# Side-chain replacements in a minibinder against a DUF559 domain-containing protein

The binder covered a largely helical surface of a DUF559 domain-containing protein, where hydrophobic side chains lay among several basic ones. All structures and binding outcomes described here came from computation, not experiment.

Target sequence: MNESNESIYDKMTNAEREVAELLKEMGIKWRYEHPVFVWDENKRPRVWAPDFLLVHFGIYIEVCGSKNFNYEYRRKIFDYNGYRVIFLHLYKEPNKWKNHFMDYLRLFINCRCRKLDEVLLKKK

Starting binder sequence: SKEEKLEELFEELMKKYGLIDVDIESIEDEEELLKALKAFIEIMNFADDNGFTEEEVVEAYLKAVERVQQ

In the starting model, helix 2 of the 70-residue binder lay across target Met26, Ile28, Phe57, Met102, Leu105 and Ile109. The preceding binder loop hydrogen-bonded to target Arg106 and Asn110, while helix 3 reached target Arg112, Cys113, Leu116 and Leu120. Each variant carried two replacements and was made from, and compared with, the best design so far.

## Helix 2 and its flanking contacts

When introduced into the starting binder, Ile24→Gln and Leu37→Gly were predicted to impair binding severely. No reliable pose emerged. Binder Ile24 had rested against target Arg106, and binder Leu37 against target Met26, Met102 and Leu105. Glycine removes that packing and tends to destabilize helices, although the polar glutamine may also have contributed.

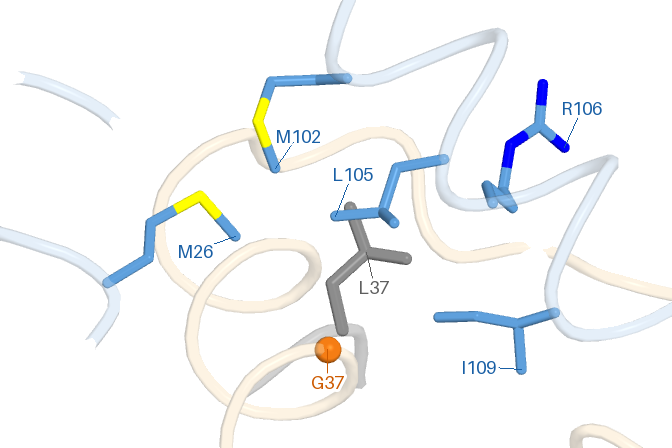
Binder Leu37→Gly near target Met26, Met102 and Leu105, with the old side chain gray, the new residue orange and target residues blue. Each close-up shows one of several predicted models, with close polar atoms joined by dashes; the discussion ignores those that don't recur across predictions.

Leu33→Val with Glu54→Gln was likely a major setback, and the model could not place this binder with confidence. Binder Leu33 had touched target Met102 and Arg106, while binder Glu54 had formed a salt bridge with target Arg112. Valine has less reach and glutamine has no charge, so either contact could have suffered.

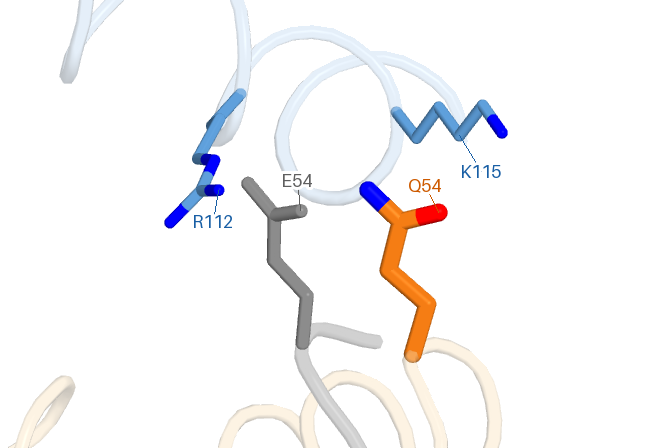
Binder Glu54→Gln beside target Arg112 and Lys115.

Compared with the starting design, Leu37→Phe with Ile41→Met ranked worse in predicted binding. The pose was again uncertain. The original helix 2 residues had shared target Met26, with binder Ile41 also meeting target Ile28 and Phe57. Both replacements were hydrophobic, suggesting that shape mattered here as well.

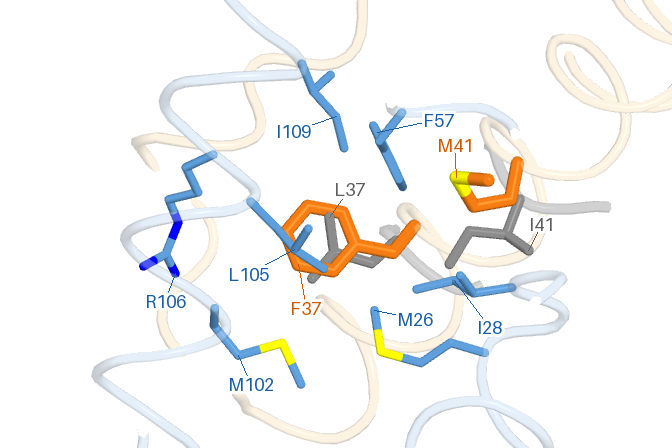
Binder Leu37→Phe and Ile41→Met among target Met26, Ile28, Phe57, Met102 and Leu105.

With Leu33→Phe and Ile41→Val applied, binding was expected to go down. No dependable complex was obtained. A ring may have fitted poorly beside target Met102 and Arg106, or the smaller valine may have left a gap at target Met26, Ile28 and Phe57.

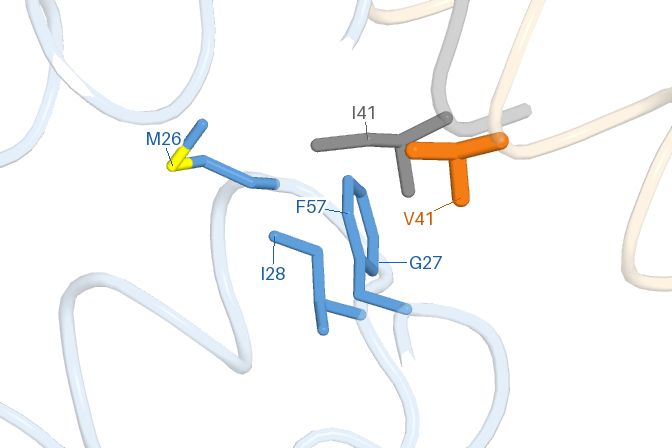
Binder Ile41→Val near target Met26, Gly27, Ile28 and Phe57.

Against this target, Met44→Phe and Glu59→Asp made for a much better predicted binder. Binder Met44 had touched only target Phe57, whereas the new ring packed against target Ile109, Arg112, Cys113 and Leu116. On helix 3, position 59 traded contact with target Leu120 for a salt bridge to target Lys123. Binder Phe40 also gained target Cys113, and binder Glu54 and Val57 gained target Leu116. Broader hydrophobic burial and the new charge pair could both have helped. This variant became the best design so far.

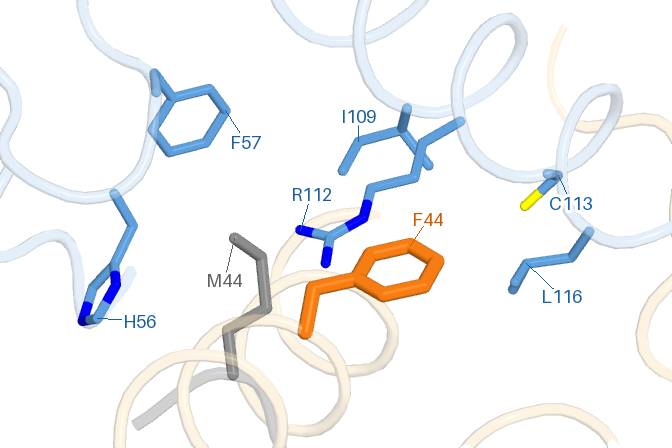
Binder Met44→Phe with target Phe57, Ile109, Arg112, Cys113 and Leu116.

Once introduced into that design, Glu30→Asp and Leu33→Glu impaired predicted binding. The shorter binder Asp30 lost target Met102. Binder Glu33 kept the leucine's contact with target Arg106 and added a salt bridge, but the backbone hydrogen bonds from binder residues 24 and 25 to that arginine disappeared. The new charge pair may have competed with the loop.

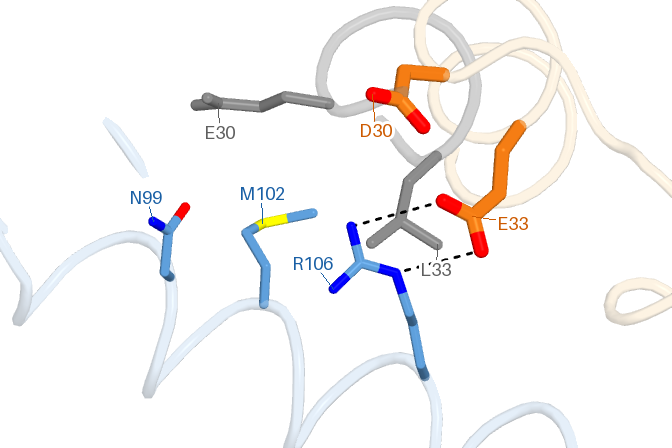
Binder Leu33→Glu and Glu30→Asp near target Asn99, Met102 and Arg106.

Phe44→Leu with Asp49→Glu was likely a large step backward. Binder Leu44 touched only target Phe57, abandoning the patch the ring had covered, and binder Asp48 lost a salt bridge to target Arg112. Binder Glu49 preserved the aspartate's salt bridge to target Lys29 but not its hydrogen bond to target His56. Leucine was plausibly too small to span the patch.

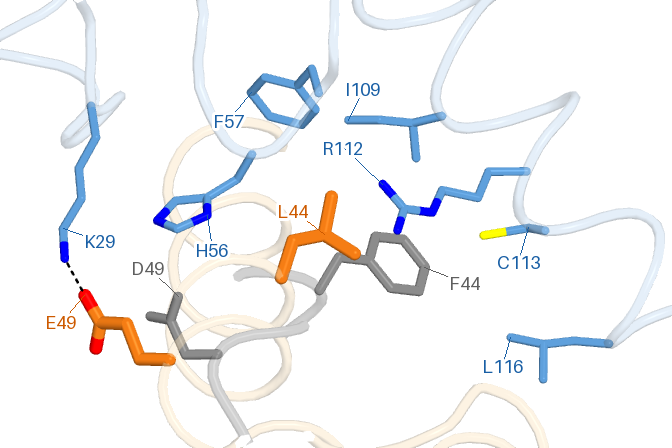
Binder Phe44→Leu and Asp49→Glu with target Lys29, His56, Phe57, Ile109, Arg112 and Leu116.

Relative to the best design so far, Glu30→Arg with Phe44→Gln was computed to be far worse. Binder Arg30 exchanged contact with target Met102 for hydrogen bonds to target Asn99 and a salt bridge to target Asp103, but sat near the like-charged target Arg106. Binder Gln44 touched target Phe57 and hydrogen-bonded to target Arg112. These polar gains apparently could not offset that repulsion and the lost aromatic packing.

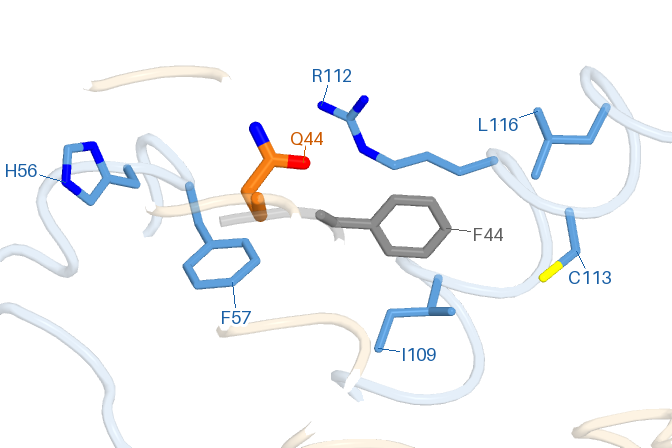
Binder Phe44→Gln near target Phe57, Ile109, Arg112, Cys113 and Leu116.

## The loop and helix 3

If applied together, Ile24→Leu and Lys38→Leu were expected to lower binding sharply. Binder Leu24 still touched target Arg106 and Ile109 but lost the isoleucine's contact with target Asn110 and its backbone hydrogen bond to target Arg106. Neighboring binder Glu25 lost its hydrogen bonds to target Arg106 and Asn110. On helix 2, binder Leu38 kept target Met26 but lost target Glu25. Moving the side-chain branch at position 24 may have unsettled the loop.

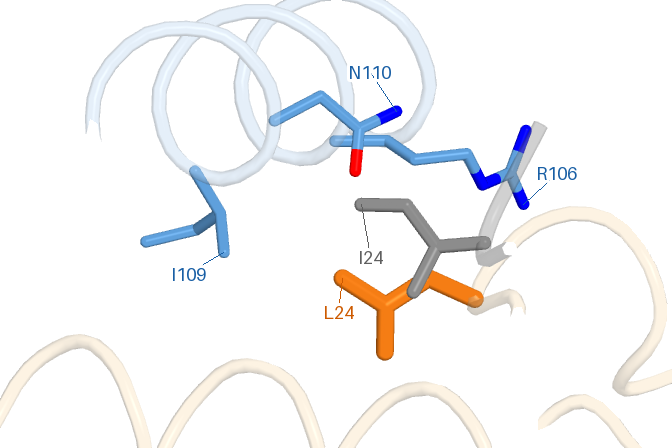
Binder Ile24→Leu beside target Arg106, Ile109 and Asn110.

Phe40→Tyr and Val58→Phe made for a much poorer binder in the prediction. Binder Val58 had nestled among target Leu116, Val119, Leu120 and Lys123, whereas phenylalanine reached only target Lys115. On helix 2, binder Tyr40 kept target Ile109 but lost target Cys113. Binder Phe44 also lost part of its packing, and binder Asp59 its salt bridge, as though the added bulk had displaced the helices.

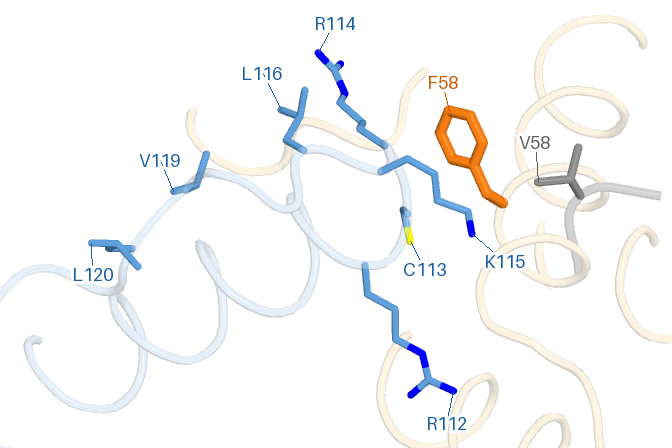
Binder Val58→Phe near target Lys115, Leu116, Val119 and Leu120.

When introduced, Ile27→Trp and Leu37→Trp greatly weakened modelled binding. The binder's position could not be established. Binder Ile27 had hydrogen-bonded to target Arg106 through its backbone, and binder Leu37 had packed against target Met26, Met102 and Leu105. One or both indole rings may have been too large to accommodate.

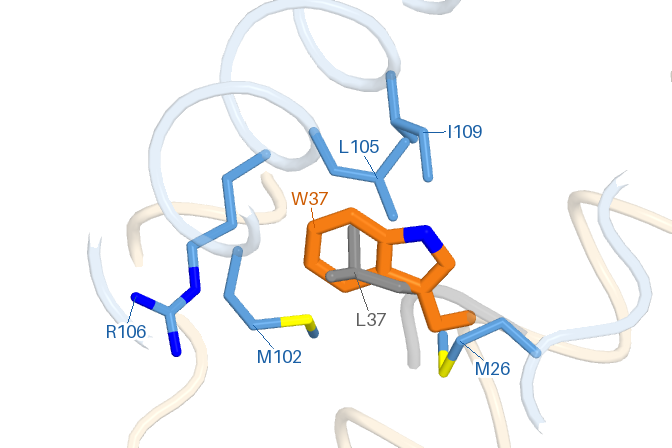
Binder Leu37→Trp among target Met26, Met102, Leu105, Arg106 and Ile109.

## The edges of the hydrophobic face

Leu34→Glu with Glu54→Asp was likely an improvement. Binder Glu34 retained the leucine's packing on target Met26 and Met102, despite lying near the like-charged target Glu25, and position 54 still touched target Leu116. Binder Lys38 gained a salt bridge to target Glu25, binder Leu37 exchanged target Met26 for Ile109, and binder Glu30 lost target Met102. These mixed changes did not clearly explain the gain. Both replacements were carried forward.

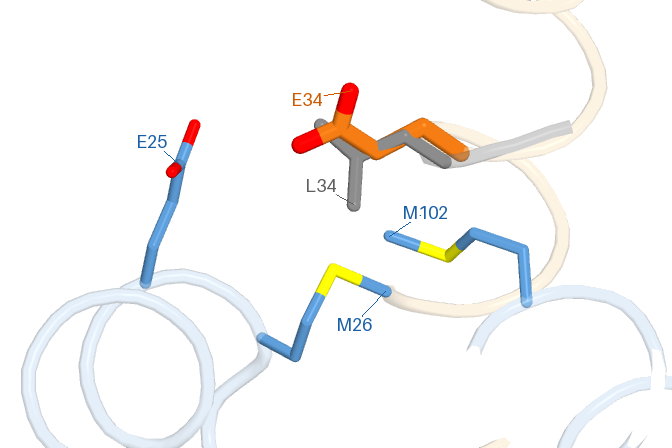
Binder Leu34→Glu beside target Glu25, Met26 and Met102.

Set against this updated design, Ile41→Tyr with Asp49→Ser ranked far lower in predicted binding. Binder Tyr41 kept target Ile28 and Phe57 and hydrogen-bonded to the backbone of target Lys29, but lost target Met26. Binder Ser49 gave up the salt bridge to target Lys29 and only grazed target His56, the aspartate's hydrogen-bond partner. Either poorer packing or the missing charge could have been responsible.

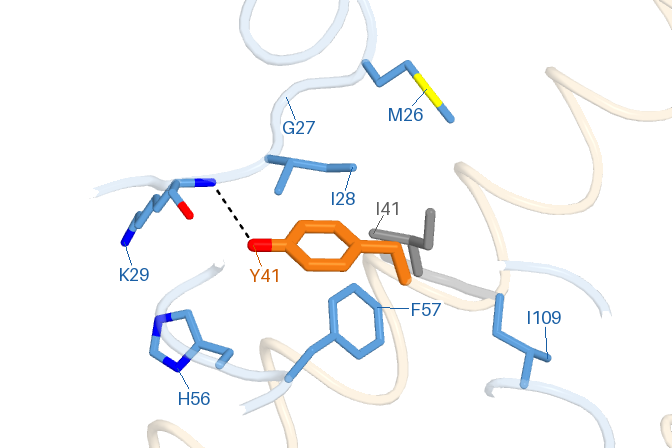
Binder Ile41→Tyr near target Met26, Ile28, Lys29 and Phe57.

With Glu34→Asn and Asp54→Phe in place, binding was expected to fall steeply. Binder Asn34 scarcely reached target Met26 and Met102, presumably because it was shorter. Binder Phe54 extended its contact from target Leu116 to Lys115 and Val119, yet the distant binder loop lost hydrogen bonds to target Arg106 and Asn110. Extra packing at one end may have come at the expense of the other.

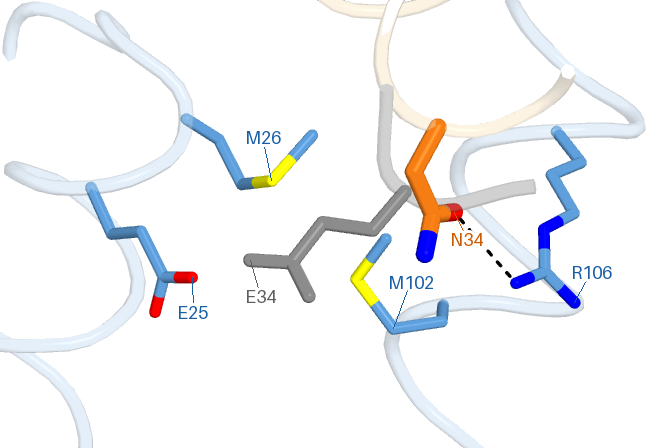
Binder Glu34→Asn near target Glu25, Met26 and Met102.

## Along the target's C-terminal helix

Against the target, Ile24→Trp and Glu25→Gln made for a far weaker predicted binder. Both loop residues kept their hydrogen bonds, but binder Trp24 no longer packed on target Asn110, and binder Gln25 lost the glutamate's packing on target Arg106 and Asn110. Binder Phe44 also lost target Leu116. Hydrogen bonds alone seemed insufficient to seat the loop.

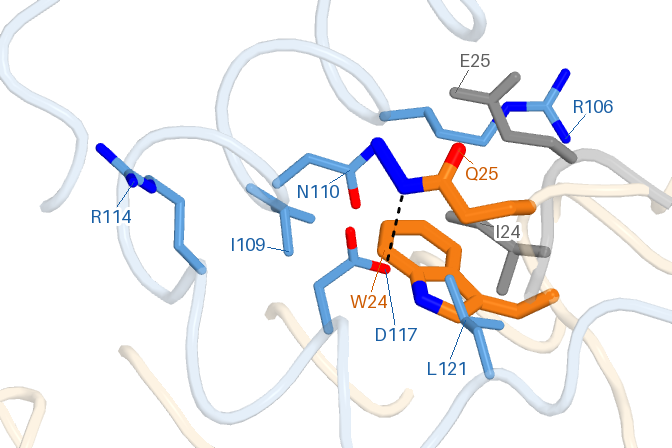
Binder Glu25→Gln and Ile24→Trp with target Arg106, Ile109 and Asn110.

When introduced together, Glu25→Ser and Phe44→Leu were predicted to impair binding markedly. Binder Ser25 retained only the backbone hydrogen bond to target Arg106, losing its packing and the bond to target Asn110. Binder Leu44 touched target Arg112 but not Ile109, Cys113 or Leu116. Both smaller side chains probably left target surface uncovered.

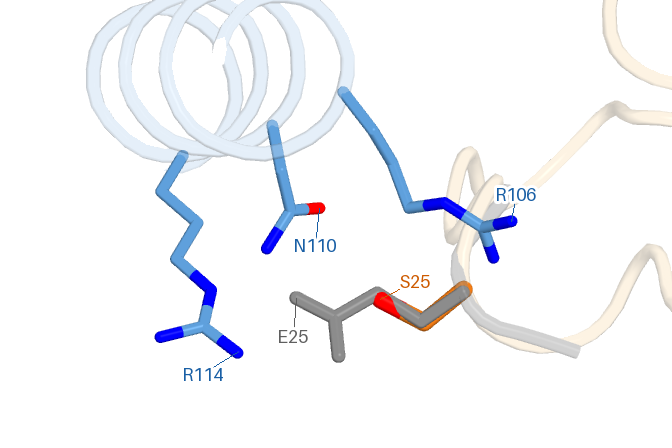
Binder Glu25→Ser near target Arg106, Asn110 and Arg114.

Ile24→Val with Glu25→Met was likely a step forward. Binder Val24, β-branched like isoleucine, preserved its contacts with target Arg106, Ile109 and Asn110. Binder Met25 lost the hydrogen bond to target Asn110 but kept the backbone bond to target Arg106 and extended its packing to target Leu107. That added nonpolar contact offered a plausible explanation, though neither replacement was tested alone. The variant became the best design so far.

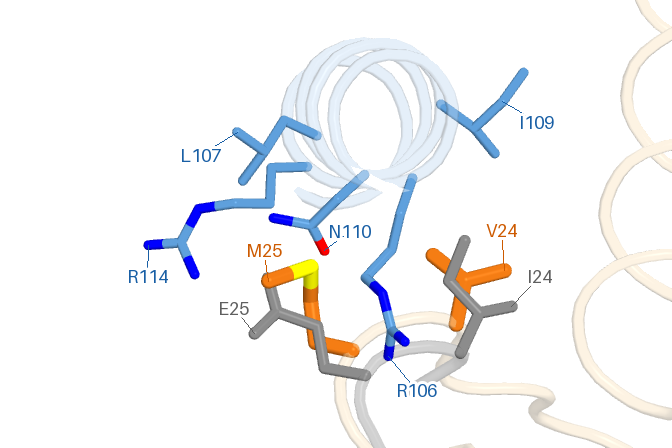
Binder Glu25→Met and Ile24→Val with target Arg106, Leu107, Ile109 and Asn110.

Compared with that design, Phe44→Gln with Glu55→Trp was computed to be much worse. Binder Gln44 touched target His56 and hydrogen-bonded to target Arg112, but left target Ile109, Cys113 and Leu116. On helix 3, binder Trp55 made no lasting target contact, where glutamate had formed a salt bridge with target Lys123. Both losses probably contributed.

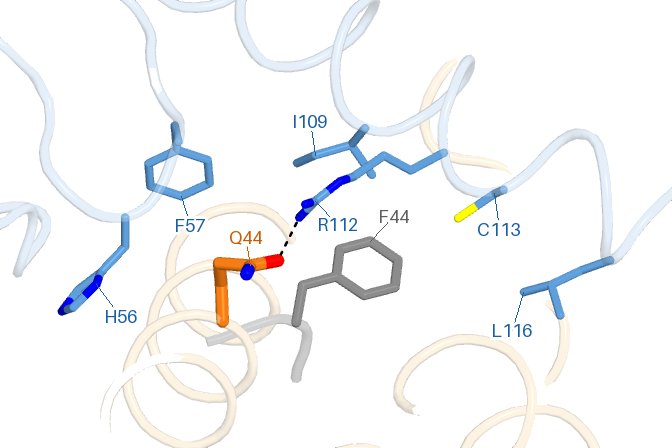
Binder Phe44→Gln near target His56, Ile109, Arg112, Cys113 and Leu116.

## What the predictions favored at this surface

The best design overall carried Ile24→Val, Glu25→Met, Leu34→Glu, Met44→Phe, Glu54→Asp and Glu59→Asp. Its predicted binding was far better than that of the starting design, and its interface was modelled with confidence.

Final binder sequence: SKEEKLEELFEELMKKYGLIDVDVMSIEDEEELEKALKAFIEIFNFADDNGFTDEEVVDAYLKAVERVQQ

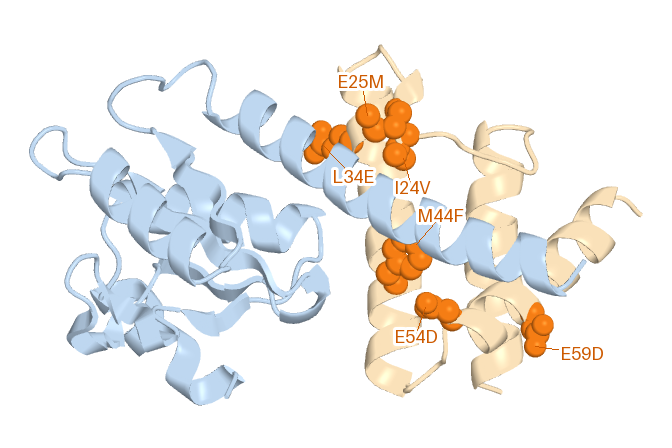
The whole final complex, with the target pale blue, the binder pale orange and side chains that differ from the start as orange spheres.

Because replacements came in pairs, preferences at single positions remained inferences. The predictions favored phenylalanine at binder position 44, covering target Ile109, Arg112, Cys113 and Leu116; every variant that put leucine or glutamine there fared far worse. Around it, they favored keeping closely fitted hydrophobic residues: binder Leu33, Leu37, Phe40, Ile41 and Val58. Position 34 tolerated a charged side chain long enough to reach target Met26 and Met102.

In the binder loop, the models preferred a β-branched residue at position 24, a long nonpolar one reaching target Leu107 at position 25, and intact backbone hydrogen bonds to target Arg106. At the rim, they favored acidic binder residues 48, 49, 55 and 59 facing target Arg112, Lys29 and Lys123, with binder Lys38 facing target Glu25 and a small acid at binder position 54.

The predictions argued against placing aromatic rings at binder positions 24, 33, 37, 41 or 58, and against trading hydrophobic packing or the loop's backbone hydrogen bonds for new polar contacts.